# Mutating a nanobody against a DUF2007 protein

The target is a bacterial DUF2007 domain-containing protein.

Target sequence: MVKIREYKSRKAADKASSYLMSKGIPAVIKGYVRVPKGLEHLKDNIVELSVPEHLYNKALEHLSQYESRLESERNQ

Starting nanobody, numbered sequentially along the chain: QVQLVESGGGLVQAGDSLTLSCAASGRTSSLYAVGWFRQHPGKEREFVASIIWIGGITYYADSVKGRFTISRDDVKNMVYLQMNSLKPEDTAVYYCAALVVFESVRRAENYDYWGQGTQVTVSS

Modelled complex:
Amino acid sequence: MVKIREYKSRKAADKASSYLMSKGIPAVIKGYVRVPKGLEHLKDNIVELSVPEHLYNKALEHLSQYESRLESERNQ
Amino acid sequence: QVQLVESGGGLVQAGDSLTLSCAASGRTSSLYAVGWFRQHPGKEREFVASIIWIGGITYYADSVKGRFTISRDDVKNMVYLQMNSLKPEDTAVYYCAALVVFESVRRAENYDYWGQGTQVTVSS
């Protein structure tokens, strides 16, 4: 399994994972807290999306299409 | 953990071309996107263009579409903004910015790292 994306929310990672699964690509989500050096009071809640290494390029193609569609649809 | 340094700004005449460069260093392998923003005097920073770090998809503000081109050099970790057919309204301080996680590339508040800016002045 290799990391393909990071998110600030589990909901965003779940949507991306569901999209990849609909394309036949299994994905794993792992959450953790990342603490910047010397800045322990500024904790980051990071959600990591990973895919099988042999499917990385295929996953990137699908995920890029998904992300491009979201970017064009949203104007925040 | 990521440092960005812009260069290439200057004074040009309307209709001229100019290329801005952004040197990225540090932990660049985990970036989602790098973008260019500009700030007119007394205004908030506005989106100009961005490139997704892996995959290379690009986005442009409507006001620059067709005139500006964003690109990157993977080996040198450089991002370029080619600005053609420059107009006086393109006069601004241009900032390179890096976005670590998946978010909208068009909103300045989503970007985590910023350069110091480079002035572009377009005279008529």

All structures here are computed, as is every verdict on whether a mutation strengthens, weakens or preserves binding; nothing is measured.

## I57N

The nanobody's I57, in CDR2, rests against S64 on a target helix. The predicted outcome of I57N is a large improvement, and this mutant becomes the parent.

N57 hydrogen-bonds to the backbone of target S64, which suggests that a small polar group suits this spot better than a hydrocarbon. Elsewhere, the nanobody's I54 gains a backbone hydrogen bond to target R5 and its Y59 settles against target S68, while its R106 loses a salt bridge to target E71.

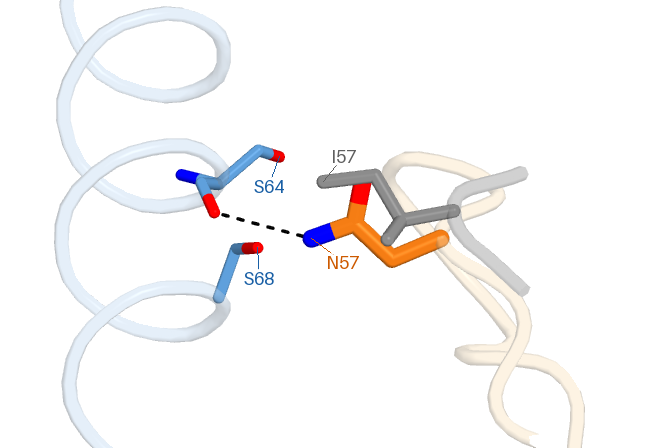
I57N beside target S64 and S68, with the old side chain in gray, the new one in orange and target residues in blue. Throughout, dashed lines are the polar contacts of just the one model drawn; only those that persist from model to model count as bonds in the text.

## V105I

In CDR3, V105 lies against target E71 and hydrogen-bonds to it through the backbone. The V105I variant is one to drop, as it is predicted to bind worse than the parent.

I105 still touches E71, but the hydrogen bond is gone. The extra carbon may hold the loop just out of reach.

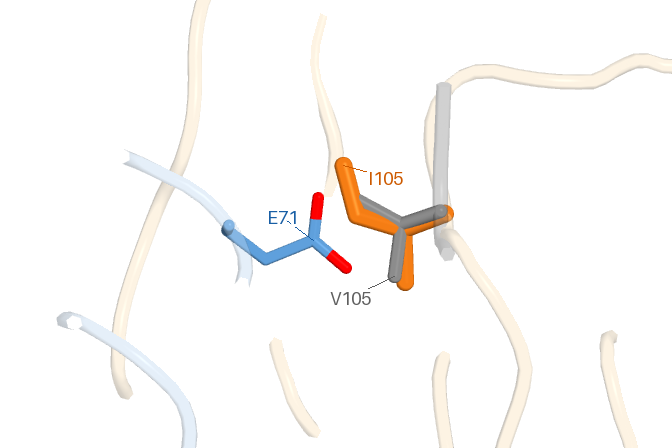
V105I next to target E71.

## S30D/S104N

S30 in CDR1 only grazes target K3 and E6, while S104 in CDR3 hydrogen-bonds to target E71 and leans on R74. With S30D/S104N, predicted binding suffers, so the parent stays.

D30 forms salt bridges with target K3 and R34, and the nanobody's D112 and Y113 reach target L39. However, N104 keeps only the R74 contact, the nanobody's V105 also loses its hydrogen bond to E71, and its Y32 stops packing against target E67. The losses along the helix may outweigh the new charge pairs, though neither mutation is tested alone.

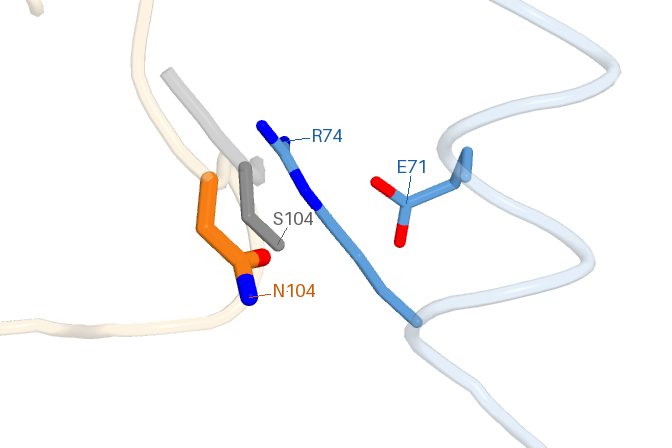
S104N with target E71 and R74.

## G55I

G55 in CDR2 makes only glancing contact with target L60 and S64. The computed verdict on G55I is a major setback.

The mutant has no reliable modelled pose. Glycine takes up little room and allows unusual backbone angles, and a branched side chain could interfere with either property.

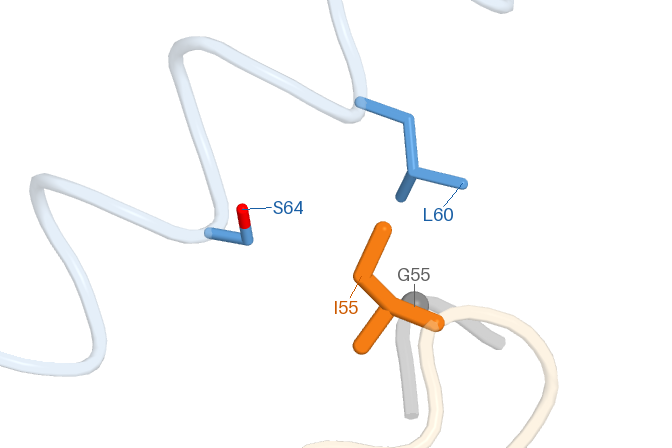
G55I near target L60 and S64.

## E103K

CDR3's E103 sits at the fringe of target K8, E71 and R74. Introduced into this binder, E103K is predicted to weaken binding sharply.

K103 does pack against K8. But it replaces a negative charge with a positive one near the basic K8 and R74, which probably costs more than the contact is worth.

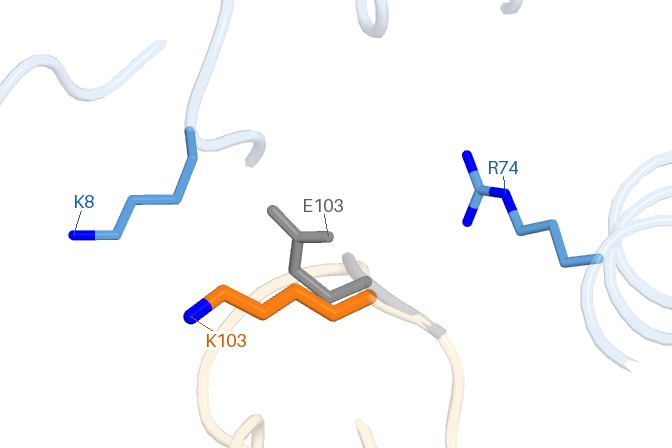
E103K with target K8 and R74.

## V105R

This mutation replaces the CDR3 valine that packs against target E71 and bonds to it through the backbone. The predicted outcome of V105R is a heavy loss.

Arginine might seem a natural partner for glutamate, yet no convincing complex emerges. Together with V105I, this suggests that the position favors a compact side chain.

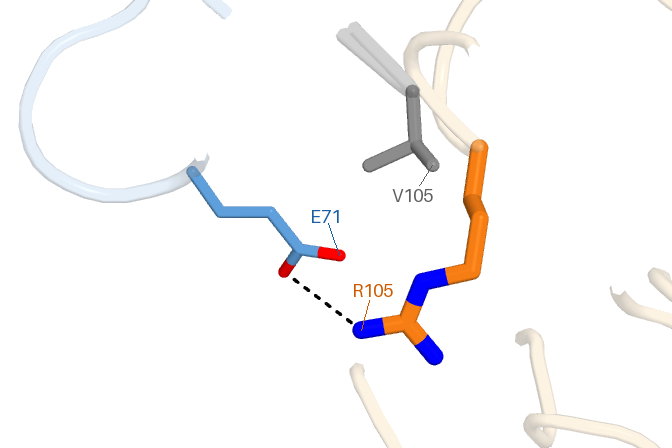
V105R beside target E71.

## Y59S/R106H

Y59 in CDR2 covers target S68 and E71, and R106 in CDR3 touches target N75. The Y59S/R106H variant is expected to bind far worse and is discarded.

Its placement on the target is uncertain. Serine gives up a broad aromatic surface, and histidine gives up reach and most of the positive charge. Either could be responsible.

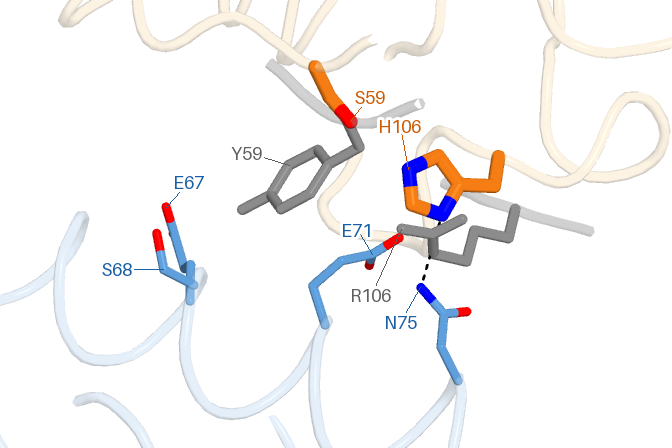
Y59S and R106H with target E67, S68, E71 and N75.

## E103R

Here arginine replaces the CDR3 glutamate that brushes target K8, E71 and R74. With E103R, computed binding suffers badly.

R103 puts its positive charge close to that of target K8. Both basic replacements fare poorly, so repulsion is a likely explanation, even though the original glutamate makes little direct contact.

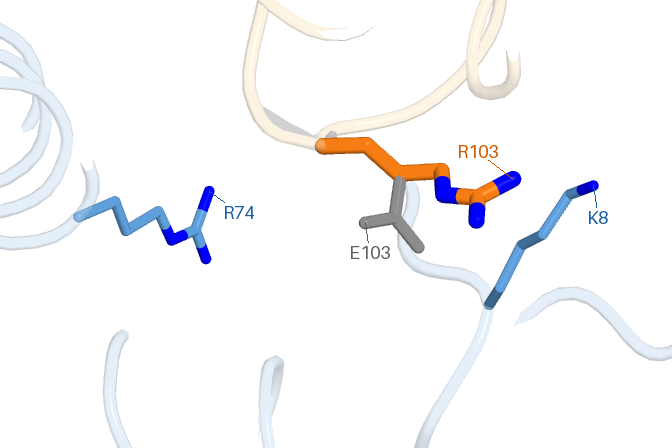
E103R with target K8 and R74.

## F102L

F102 in CDR3 pairs backbone to backbone with E6 on a target strand, while its ring packs against target Y7, E67, L70 and R74. In the predictions, F102L amounts to a severe setback.

No trustworthy pose is found. Leucine is hydrophobic too, but it probably cannot fill the space between strand and helix as a flat ring does.

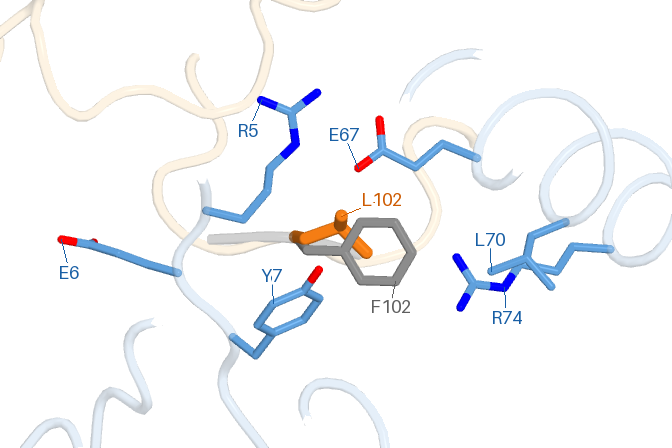
F102L among target R5, E6, Y7, E67, L70 and R74.

## G55Y/V100T

G55 in CDR2 skims target L60 and S64, and V100 in CDR3 skims target E6 and R34. Introduced together, G55Y/V100T is a large setback for predicted binding.

The model cannot place this mutant with confidence. A bulky residue at 55 fits the pattern of G55I, but a cost from T100 cannot be excluded.

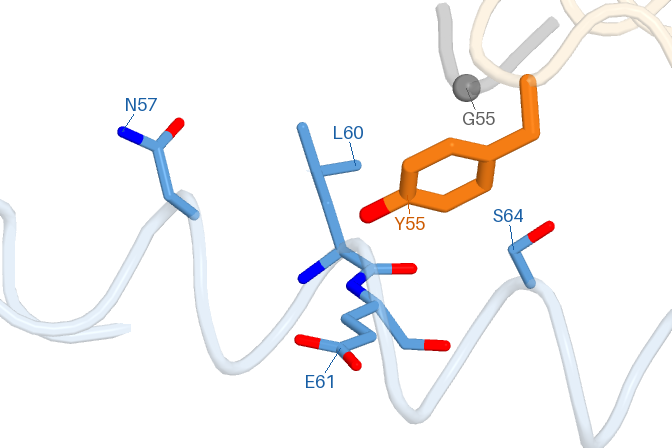
G55Y near the target's N57, L60, E61 and S64.

## N57R

The parent's N57, in CDR2, hydrogen-bonds to the backbone of target S64. The modelled outcome of N57R is a loss, so asparagine stays.

R57 keeps that bond, adds another to S64 and packs against target S68, while the nanobody's R106 regains its salt bridge with target E71. These contacts do not explain the result.

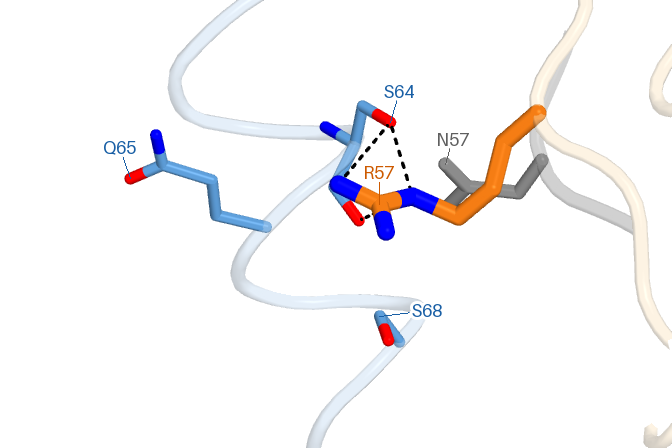
N57R with target S64, Q65 and S68.

## V101A

V101 in CDR3 lies along target E6, Y7 and K8. The V101A variant is a keeper: it is predicted to bind better and becomes the new parent.

A101 touches the same residues, so the contacts offer no clear reason. Perhaps the smaller side chain lets the loop sit more comfortably against the strand.

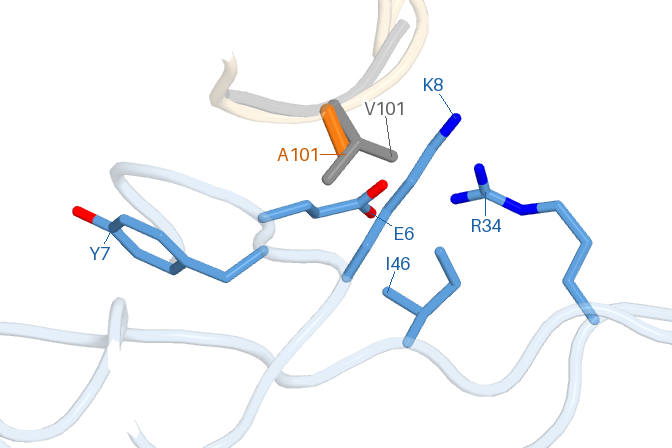
V101A with target E6, Y7, K8, R34 and I46.

## Y32K

CDR1's Y32 packs against both R5 on the target strand and E67 on the helix. With Y32K, predicted binding falls steeply.

There is no dependable pose to inspect. Lysine could in principle pair with E67, but it lacks the ring's flat surface and would bring a positive charge near R5.

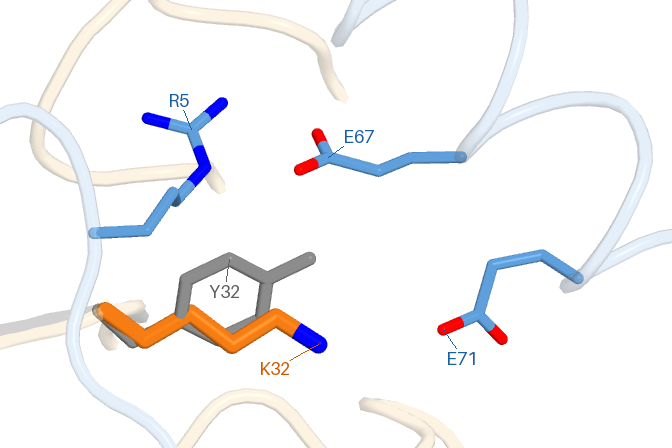
Y32K with target R5, E67 and E71.

## G55R

Arginine now replaces the CDR2 glycine that sits lightly against target L60 and S64. The computed verdict on G55R is a large setback.

R55 packs against target L60 and E61, and the nanobody's V105 gains packing against target E71, but its I54 loses the backbone hydrogen bond to target R5. Every mutant with a large side chain at 55 fares badly, which suggests that glycine helps CDR2 hold a close-fitting shape.

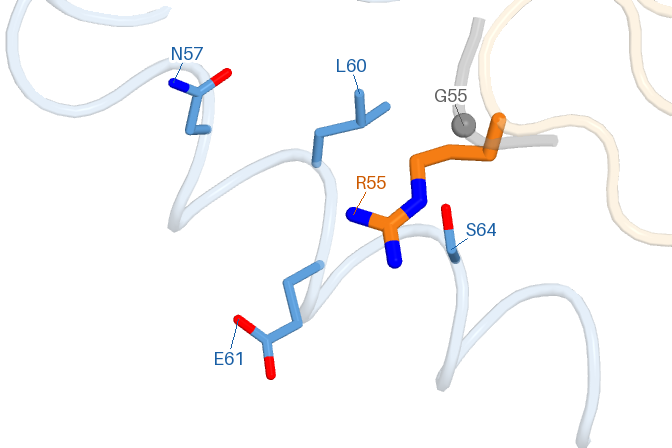
G55R near the target's N57, L60, E61 and S64.

## Y32R/I54V

Y32 in CDR1 spans target R5 and E67, while I54 in CDR2 touches target L60 and bonds to R5 through the backbone. In this binder, Y32R/I54V is predicted to be a serious setback.

The complex is too uncertain to read contacts from. R32 echoes the aromatic-to-basic swap of Y32K, and V54 may reach L60 less well, but their effects cannot be separated.

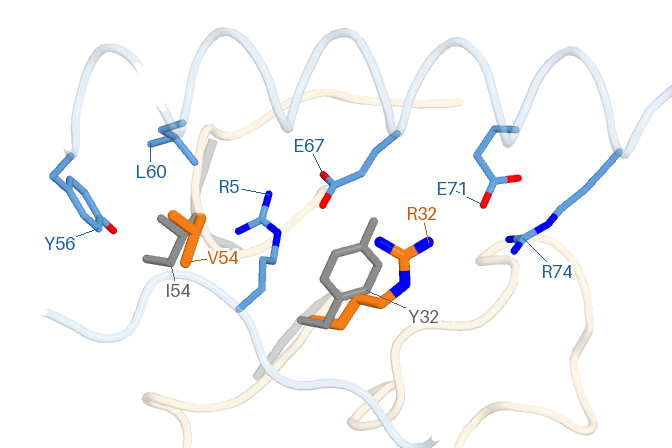
Y32R and I54V, overlaid on the parent's pose, with target R5, Y56, L60, E67, E71 and R74.

## F102Y/N110E

Both positions are in CDR3. In the current parent, F102 pairs with the backbone of target E6 and packs against Y7, E67 and L70, while N110 hardly reaches target K8. The predicted outcome of F102Y/N110E is an improvement, and both mutations are carried forward.

Y102 keeps the backbone pairing and the Y7 and E67 contacts, trades L70 for target A12, and hydrogen-bonds to target R74. E110 makes a backbone hydrogen bond to K8, and the nanobody's V105 gains packing against target E71. A ring with a polar tip and an acid near a lysine both make chemical sense, but neither can be credited alone.

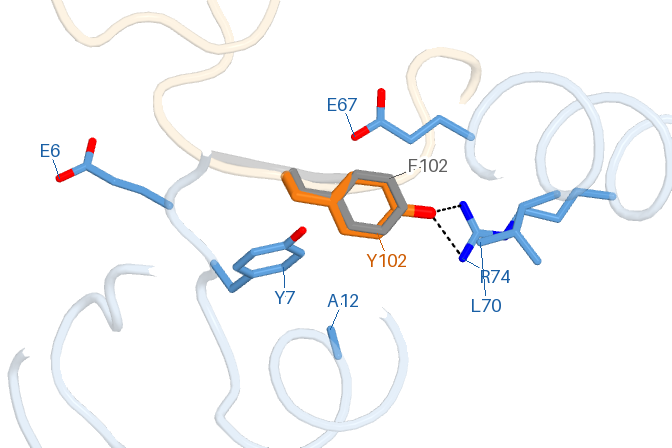
F102Y among target E6, Y7, A12, E67, L70 and R74.

## R27M

R27 in CDR1 has no lasting contact with the target in this parent. The R27M variant brings no real gain or loss in predicted binding, so the parent is kept.

M27 makes no stable contact either, which probably explains why the swap matters so little.

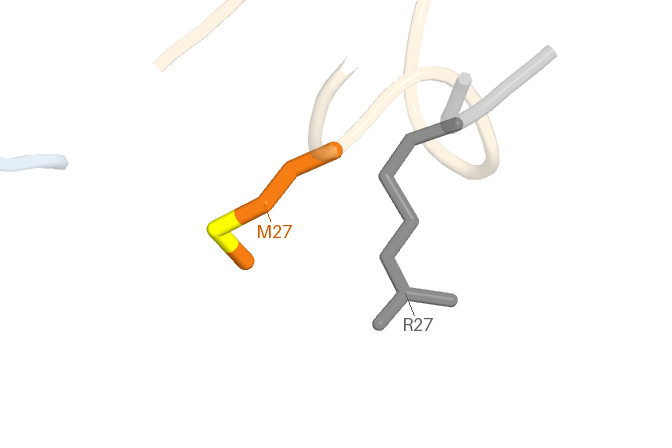
R27M, with no target residue near enough to be drawn.

## The resulting design

The best design carries I57N/V101A/F102Y/N110E. Its modelled interface is confident, and it is predicted to bind far better than the starting nanobody.

Final sequence: QVQLVESGGGLVQAGDSLTLSCAASGRTSSLYAVGWFRQHPGKEREFVASIIWIGGNTYYADSVKGRFTISRDDVKNMVYLQMNSLKPEDTAVYYCAALVAYESVRRAEEYDYWGQGTQVTVSS

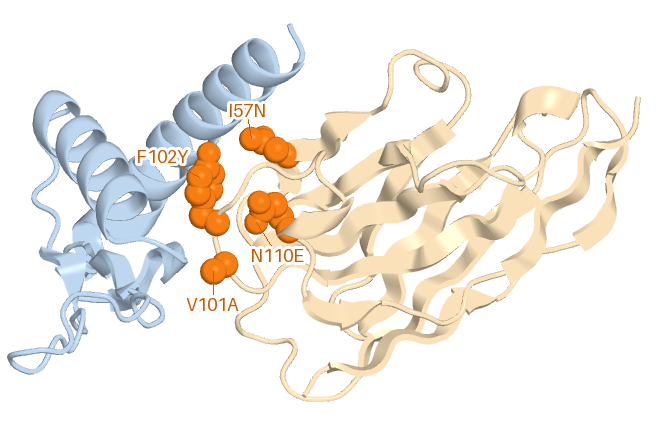
The whole final complex, with the target in pale blue, the nanobody in pale orange and the side chains that differ from the start as orange spheres.

## What this target wants

The predictions favor a binder that bridges the target's R5 to K8 stretch and its helical face from L60 to N75. At the center, the nanobody needs an aromatic residue at 102, with its backbone paired to target E6 and, in the best design, a tyrosine hydroxyl reaching target R74. Next door at 101, alanine is preferred to valine. The nanobody's Y32 also links strand and helix, through target R5 and E67.

In CDR2, the favored set is I54 against target R5 and L60, glycine at 55, asparagine at 57 for the backbone of target S64, and Y59 over target S68 and E71. That glutamate is also held from CDR3 by hydrogen bonds from S104 and a compact V105, and by a salt bridge from R106. Around target K8, the best design places the acidic E103, E110 and D112, the last forming a salt bridge.

On the nanobody, the predictions argue against positive charge at 32 or 103, bulk at 55 or 105, arginine at 57 and loss of the ring at 102. Extra contacts alone are a poor guide: several mutants gain them and are still predicted to bind worse, in some cases while losing a backbone hydrogen bond.